A leucine on one helix of the target, a Fic family protein from Prevotella, lay at the center of the site, with a tryptophan and a charged loop nearby. The binder was a 121-residue nanobody. All structures and binding outcomes here came from computation, and none was measured.

Target: MMPTSNHQQKEVLTALLTGERHIQKLMNVCGYKDRDSFRKSVLNVMIEKEWVTMTLPDKPKSKSQRYVITEKDKKEI

Starting nanobody: QVQLQESGGGLVQPGGSLRLSCAASGRLSSNHVMSWFRQAPGKEREFVAVALRTGGMAFYADSVQGRFTVSRDDAKNTVYLQMNSLKPEDTAVYYCAIPESPPGRRSKVYWGQGTQVTVSS

This is the structural model for those sequences.
Amino acid sequence: MMPTSNHQQKEVLTALLTGERHIQKLMNVCGYKDRDSFRKSVLNVMIEKEWVTMTLPDKPKSKSQRYVITEKDKKEI
Amino acid sequence: QVQLQESGGGLVQPGGSLRLSCAASGRLSSNHVMSWFRQAPGKEREFVAVALRTGGMAFYADSVQGRFTVSRDDAKNTVYLQMNSLKPEDTAVYYCAIPESPPGRRSKVYWGQGTQVTVSS
Repeated sequence: MMPTSNHQQKEVLTALLTGERHIQKLMNVCGYKDRDSFRKSVLNVMIEKEWVTMTLPDKPKSKSQRYVITEKDKKEI
Repeated sequence: QVQLQESGGGLVQPGGSLRLSCAASGRLSSNHVMSWFRQAPGKEREFVAVALRTGGMAFYADSVQGRFTVSRDDAKNTVYLQMNSLKPEDTAVYYCAIPESPPGRRSKVYWGQGTQVTVSS
């Protein structure tokens, strides 16, 4: 099994593979209760790695903020 | 808008191997996340593997860890699933999936049509 942080990263990615989520949903799937700790140890790490992207990047703590699997500009294949 | 074409499924004996492929075409985001799910008869669709764009990192369901390997060919926009040491419980329809999360719109997931993998003695 992967270390605890990799397990939580897996849980976040799995949840996001089927849609965008609020932070509370991501905390719930990871078993976190403290929002600030979850942001620092899990969520922000994944955002820095460009695995996860905020839908409202200019308002990081907005109640309307959601998180998605990182998507960049579309291109035709 | 995005079309996914899966191939490589079939009938195989326990302990055997198969390699699945999924080619993506259409208006594809620069998102490098490509994933595999599977659905066995009478069960919900479950996560199998995901290939992230950065660093070549991959994550696997516990049930397939060590037996399956996901990889990508970015030049062909194709994701592969190498399945080794197959067991009867791996029998399922395998789906390729690419999430899409456009700004200001609801997120959705593009799914392929699926490819049947049957592991039977």

Numbering runs sequentially along each chain, without an antibody scheme. In the starting model, binder Ser35, Phe37, Phe47, Val50 and Pro99 surrounded that leucine, target Leu17. Each mutant carried several binder swaps and was compared with the working design, the best up to that point.

## Mutant 1

With glycine 26 to asparagine, serine 35 to aspartate and proline 102 to glycine, the nanobody was predicted to associate less readily than the starting design. No reliable pose emerged. Ser35 had rested against target Leu17, where burying a carboxylate would probably be costly.

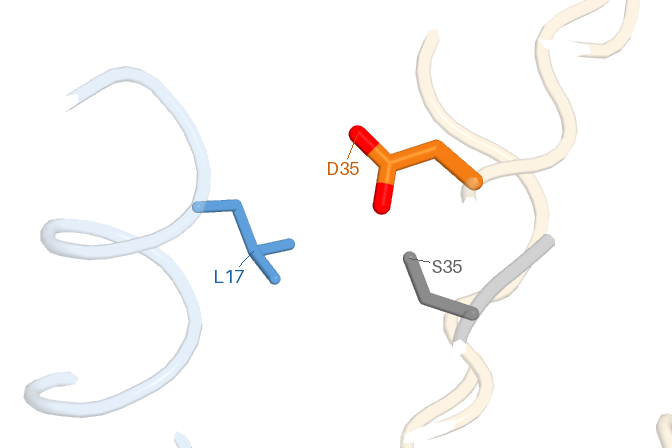
Serine 35 to aspartate beside target Leu17, with the old side chain gray, the new one orange and target residues blue. In every panel, a dashed line is a polar contact in that particular model; the text goes by what most predictions agree on, which may be fewer bonds.

## Mutant 2

Asparagine 31 to glycine, arginine 53 to tryptophan and proline 99 to asparagine gave a predicted improvement and became the working design. Gly31 formed a backbone-to-backbone hydrogen bond with target Lys72, which Asn31 had only grazed. Trp53 lay against target Glu71 and Lys72, where arginine had found no steady partner. Asn99 lost proline's contact with target Ile69 but still touched Leu17 and hydrogen-bonded to its backbone. Any of these could have helped.

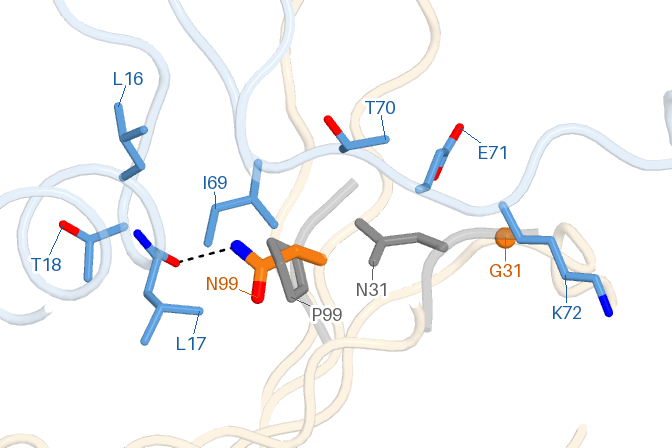
Proline 99 to asparagine and asparagine 31 to glycine, with target Leu17, Ile69, Glu71 and Lys72.

## Mutant 3

Glycine 31 to tryptophan, valine 33 to leucine, threonine 54 to arginine and serine 101 to arginine weakened predicted binding. The model settled on no dependable arrangement. Each swap enlarged a residue already touching the target, so crowding was plausible.

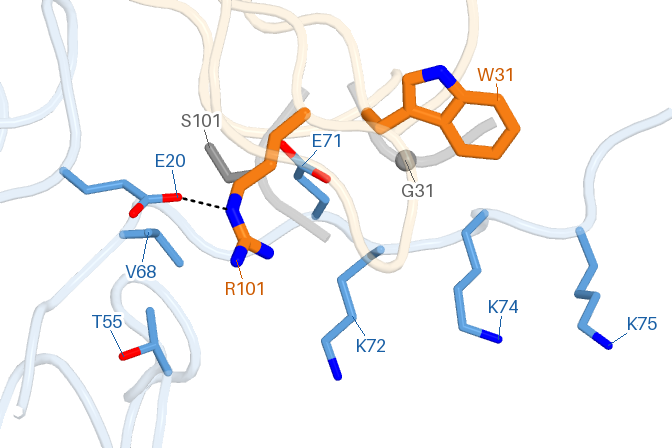
Serine 101 to arginine and glycine 31 to tryptophan, with target Val68, Glu71 and Lys72.

## Mutant 4

Modeling suggested that, with serine 35 to alanine and leucine 52 to phenylalanine, the binder roughly retained its affinity, and the working design stayed. Ala35 met target Leu17 as serine had, so the hydroxyl seemed dispensable. Phe52 kept contact with target Leu13 while trading Trp51 for Ile69.

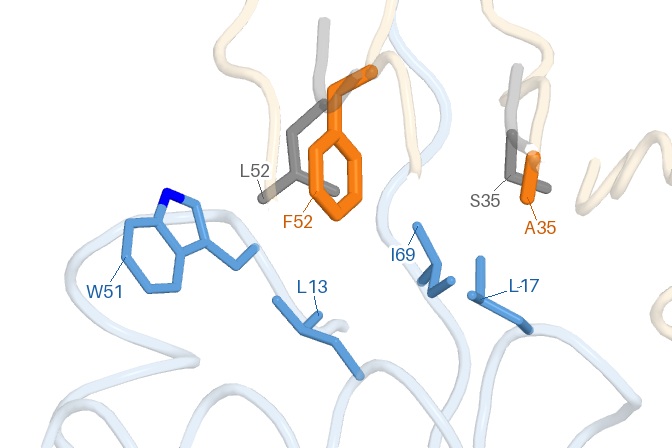
Leucine 52 to phenylalanine and serine 35 to alanine, with target Leu13, Leu17, Trp51 and Ile69.

## Mutant 5

According to the prediction, leucine 28 to glutamate, histidine 32 to proline and valine 109 to tryptophan made binding worse. The pose was uncertain. Tryptophan may have been too large where Val109 had met target Thr18, or proline may have distorted CDR1, the first binding loop.

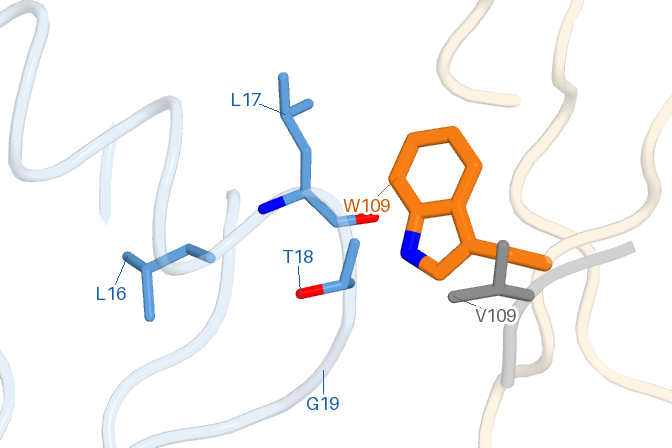
Valine 109 to tryptophan near target Leu17 and Thr18.

## Mutant 6

The mutant with serine 29 to leucine, methionine 57 to valine and alanine 58 to threonine was predicted to associate more readily and became the working design. Val57 replaced methionine against target Trp51, while Leu29 and Thr58 had no steady partners. The contacts did not explain the gain.

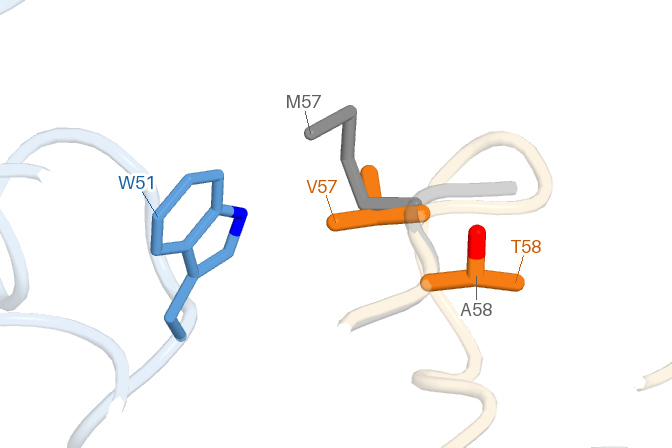
Methionine 57 to valine and alanine 58 to threonine near target Trp51.

## Mutant 7

For glycine 31 to serine, histidine 32 to proline and valine 50 to threonine, the computed verdict was an impaired binder. Ser31 preserved the backbone bond to target Lys72, and Pro32, like histidine, only brushed Glu71. Thr50 brought a hydroxyl beside target Leu17, and binder Ser35 lost touch with that leucine. A more polar, looser pocket may have outweighed new hydrogen bonds elsewhere.

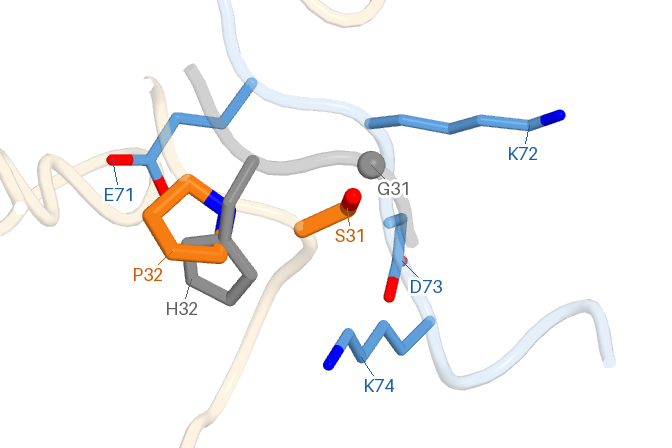
Glycine 31 to serine and histidine 32 to proline, with target Glu71 and Lys72.

## Mutant 8

Arginine 27 to lysine, serine 35 to phenylalanine, leucine 52 to asparagine and serine 101 to tyrosine weakened predicted binding greatly. No trustworthy pose was found. Rings replaced small serines facing target Leu17 and Val68, and an amide replaced leucine against target Leu13 and Trp51, suggesting crowding or lost hydrophobic contact.

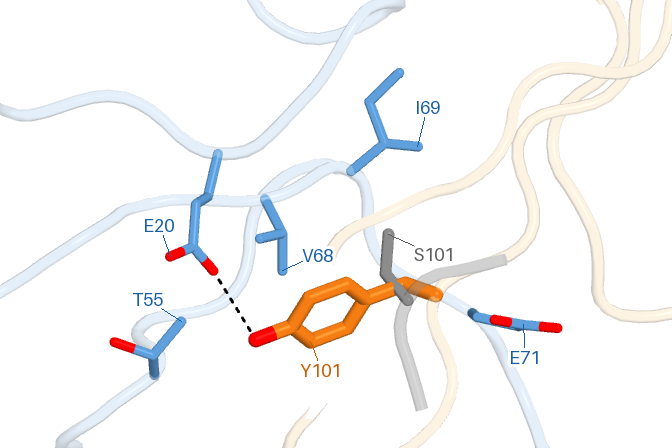
Serine 101 to tyrosine near target Val68, Ile69 and Glu71.

## Mutant 9

Upon glycine 26 to asparagine, phenylalanine 59 to leucine and asparagine 99 to serine, the modeled binder lost much affinity. Its placement was unresolved. Phe59 had spanned target Lys10, Leu13 and Trp51, and Asn99 had bonded to the target's Leu17 backbone. Smaller replacements might have fallen short at either site.

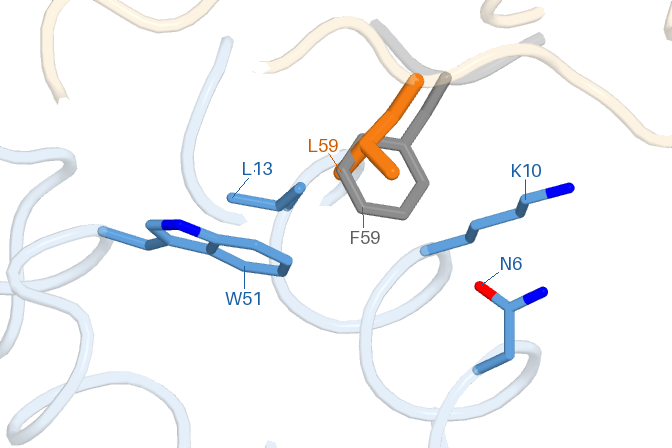
Phenylalanine 59 to leucine, with target Lys10, Leu13 and Trp51.

## Mutant 10

The mutant with glycine 26 to valine, tryptophan 53 to tyrosine and asparagine 99 to glutamate was predicted to bind worse. Val26 had no steady contact, and Tyr53 kept target Lys72 but lost Thr70. Glu99 exchanged the bond to the target's Leu17 backbone for one to Glu20's, and sat near target Glu71, where like charges probably repelled.

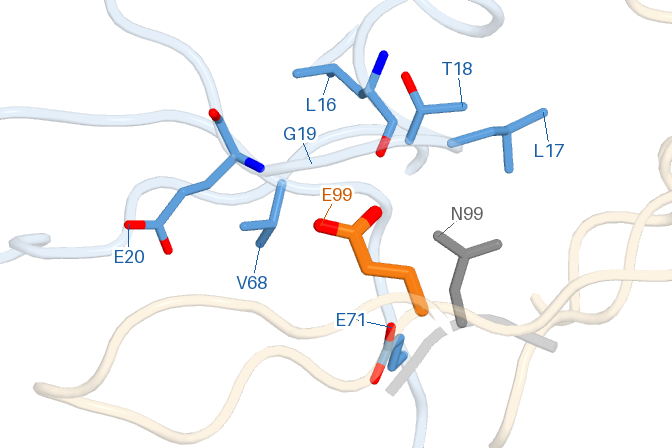
Asparagine 99 to glutamate, with target Leu17, Gly19, Glu20 and Glu71.

## Mutant 11

With glycine 31 to aspartate and glutamate 100 to glutamine, the nanobody was expected to associate less readily. Asp31 gained a salt bridge to target Lys72 but lost the backbone pairing, and Gln100 lost a backbone hydrogen bond to target Glu71. The new charge pair apparently did not compensate.

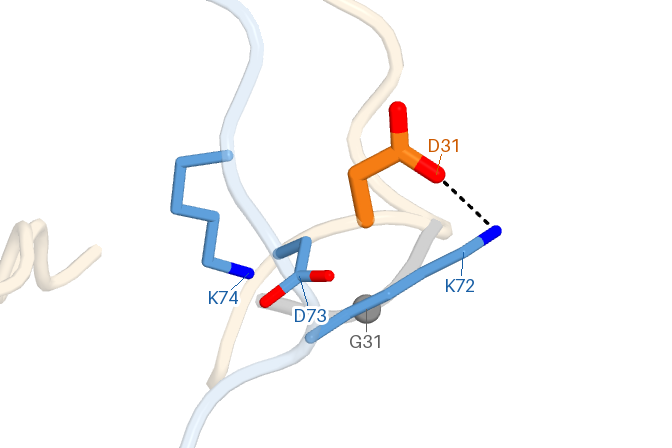
Glycine 31 to aspartate near target Lys72 and Asp73.

## Mutant 12

Arginine 27 to tyrosine, leucine 28 to methionine and serine 30 to arginine yielded a roughly equivalent binder in the model and were not kept. Tyr27 and Arg30 only skimmed target Glu71 and Lys72, respectively, and Met28 found no steady partner. The original residues had been similarly peripheral.

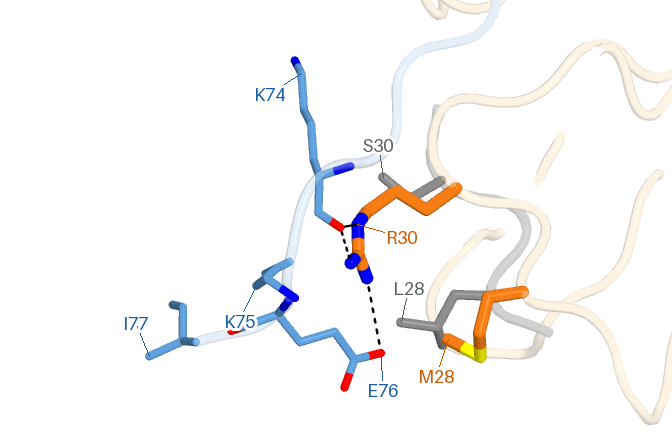
Serine 30 to arginine and leucine 28 to methionine, with target Lys74 and Ile77.

## Mutant 13

Valine 33 to alanine and serine 107 to alanine strengthened predicted binding greatly, and both entered the working design. Ala33 touched target Ile69 more lightly than valine had. Ala107 rested on target Val68 and hydrogen-bonded through its backbone to Glu20, which serine had merely grazed. Trimming these side chains may have let the surfaces settle together.

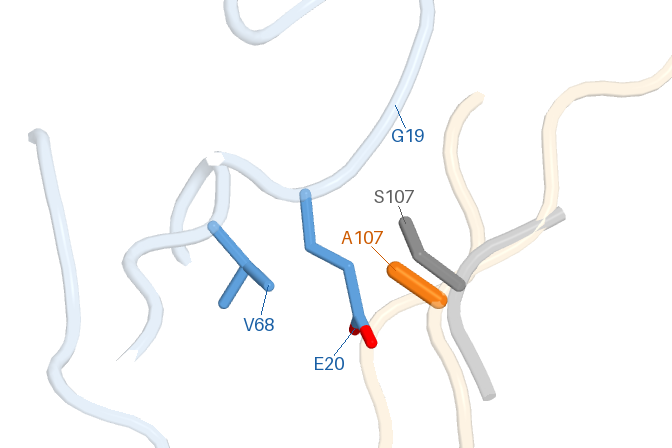
Serine 107 to alanine, with target Gly19, Glu20 and Val68.

## Mutant 14

Modeling suggested that, with leucine 28 to threonine, threonine 54 to serine, proline 102 to arginine and lysine 108 to asparagine, the binder gained affinity. This became the working design. Where proline had scarcely reached target Glu71, Arg102 bonded to it through the backbone and formed a salt bridge with target Asp73. The other new residues had no steady partners, making arginine the likeliest contributor. Binder His32 also gained a hydrogen bond to Glu71, while Ala107's new contacts receded.

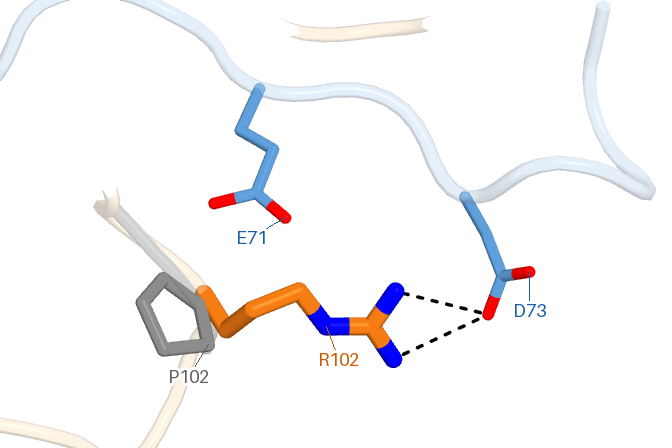
Proline 102 to arginine, with target Glu71 and Asp73.

## Mutant 15

According to the prediction, serine 30 to glycine, arginine 102 to tyrosine and asparagine 108 to arginine made binding far worse. Tyr102 lost the hold on target Glu71 and Asp73, while positions 30 and 108 remained peripheral. This supported a role for Arg102 against the acidic pair.

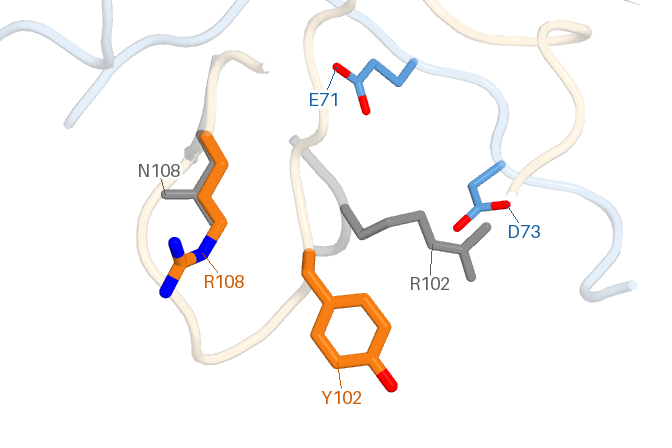
Arginine 102 to tyrosine and asparagine 108 to arginine, with target Glu71 and Asp73.

## Mutant 16

The mutant with alanine 33 to threonine, phenylalanine 59 to leucine and alanine 107 to tyrosine was predicted to associate far less readily. Thr33 still met target Ile69, but Leu59 kept only Leu13, losing Lys10 and Trp51. Tyr107 added contacts around target Thr18 and Gly19, yet binder Arg102 lost part of its grip. Added bulk may have shifted the CDR3 loop.

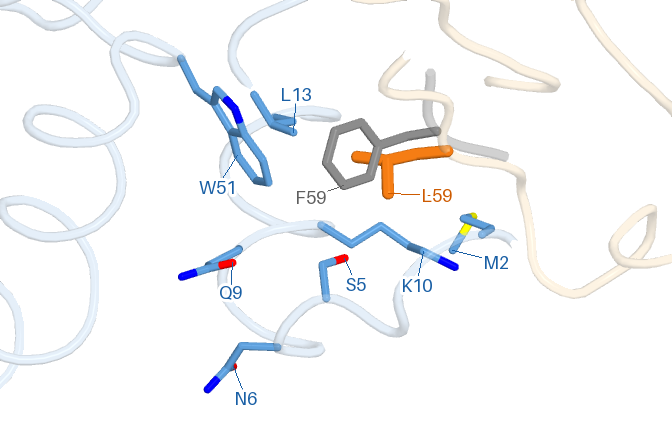
Phenylalanine 59 to leucine, with target Lys10, Leu13 and Trp51.

## What the predictions favored

The best design was mutant 14, which carried forward the swaps of mutants 2, 6 and 13. It had a confidently modeled interface and was predicted to bind far better than the start.

Final nanobody: QVQLQESGGGLVQPGGSLRLSCAASGRTLSGHAMSWFRQAPGKEREFVAVALWSGGVTFYADSVQGRFTVSRDDAKNTVYLQMNSLKPEDTAVYYCAINESRPGRRANVYWGQGTQVTVSS

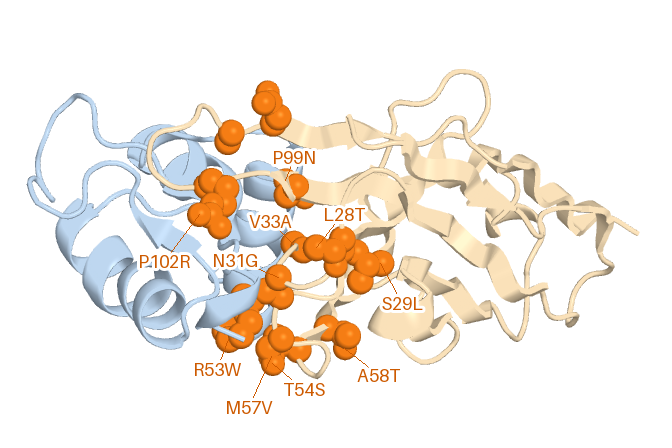
The whole final complex, with the target pale blue, the binder pale orange and side chains differing from the start as orange spheres.

Since swaps came in groups, individual preferences remained inferences. The predictions favored enclosing target Leu17 with nonpolar Phe37, Phe47 and Val50, a small neutral residue at 35, and Asn99 reaching its backbone. Around target Leu13 and Trp51 they favored hydrophobic residues at 52 and 57 and an aromatic Phe59, with binder Tyr60 and Asp62 holding target Lys10.

Along the target's stretch from Val68 to Asp73, they favored Gly31 for backbone pairing, Trp53 for broad packing, compact side chains at 33, 101 and 107, and Arg102 for the acidic pair. They disfavored acids at 31, 35 and 99, proline at 32, a smaller residue at 59, and bulk where the surfaces already met closely.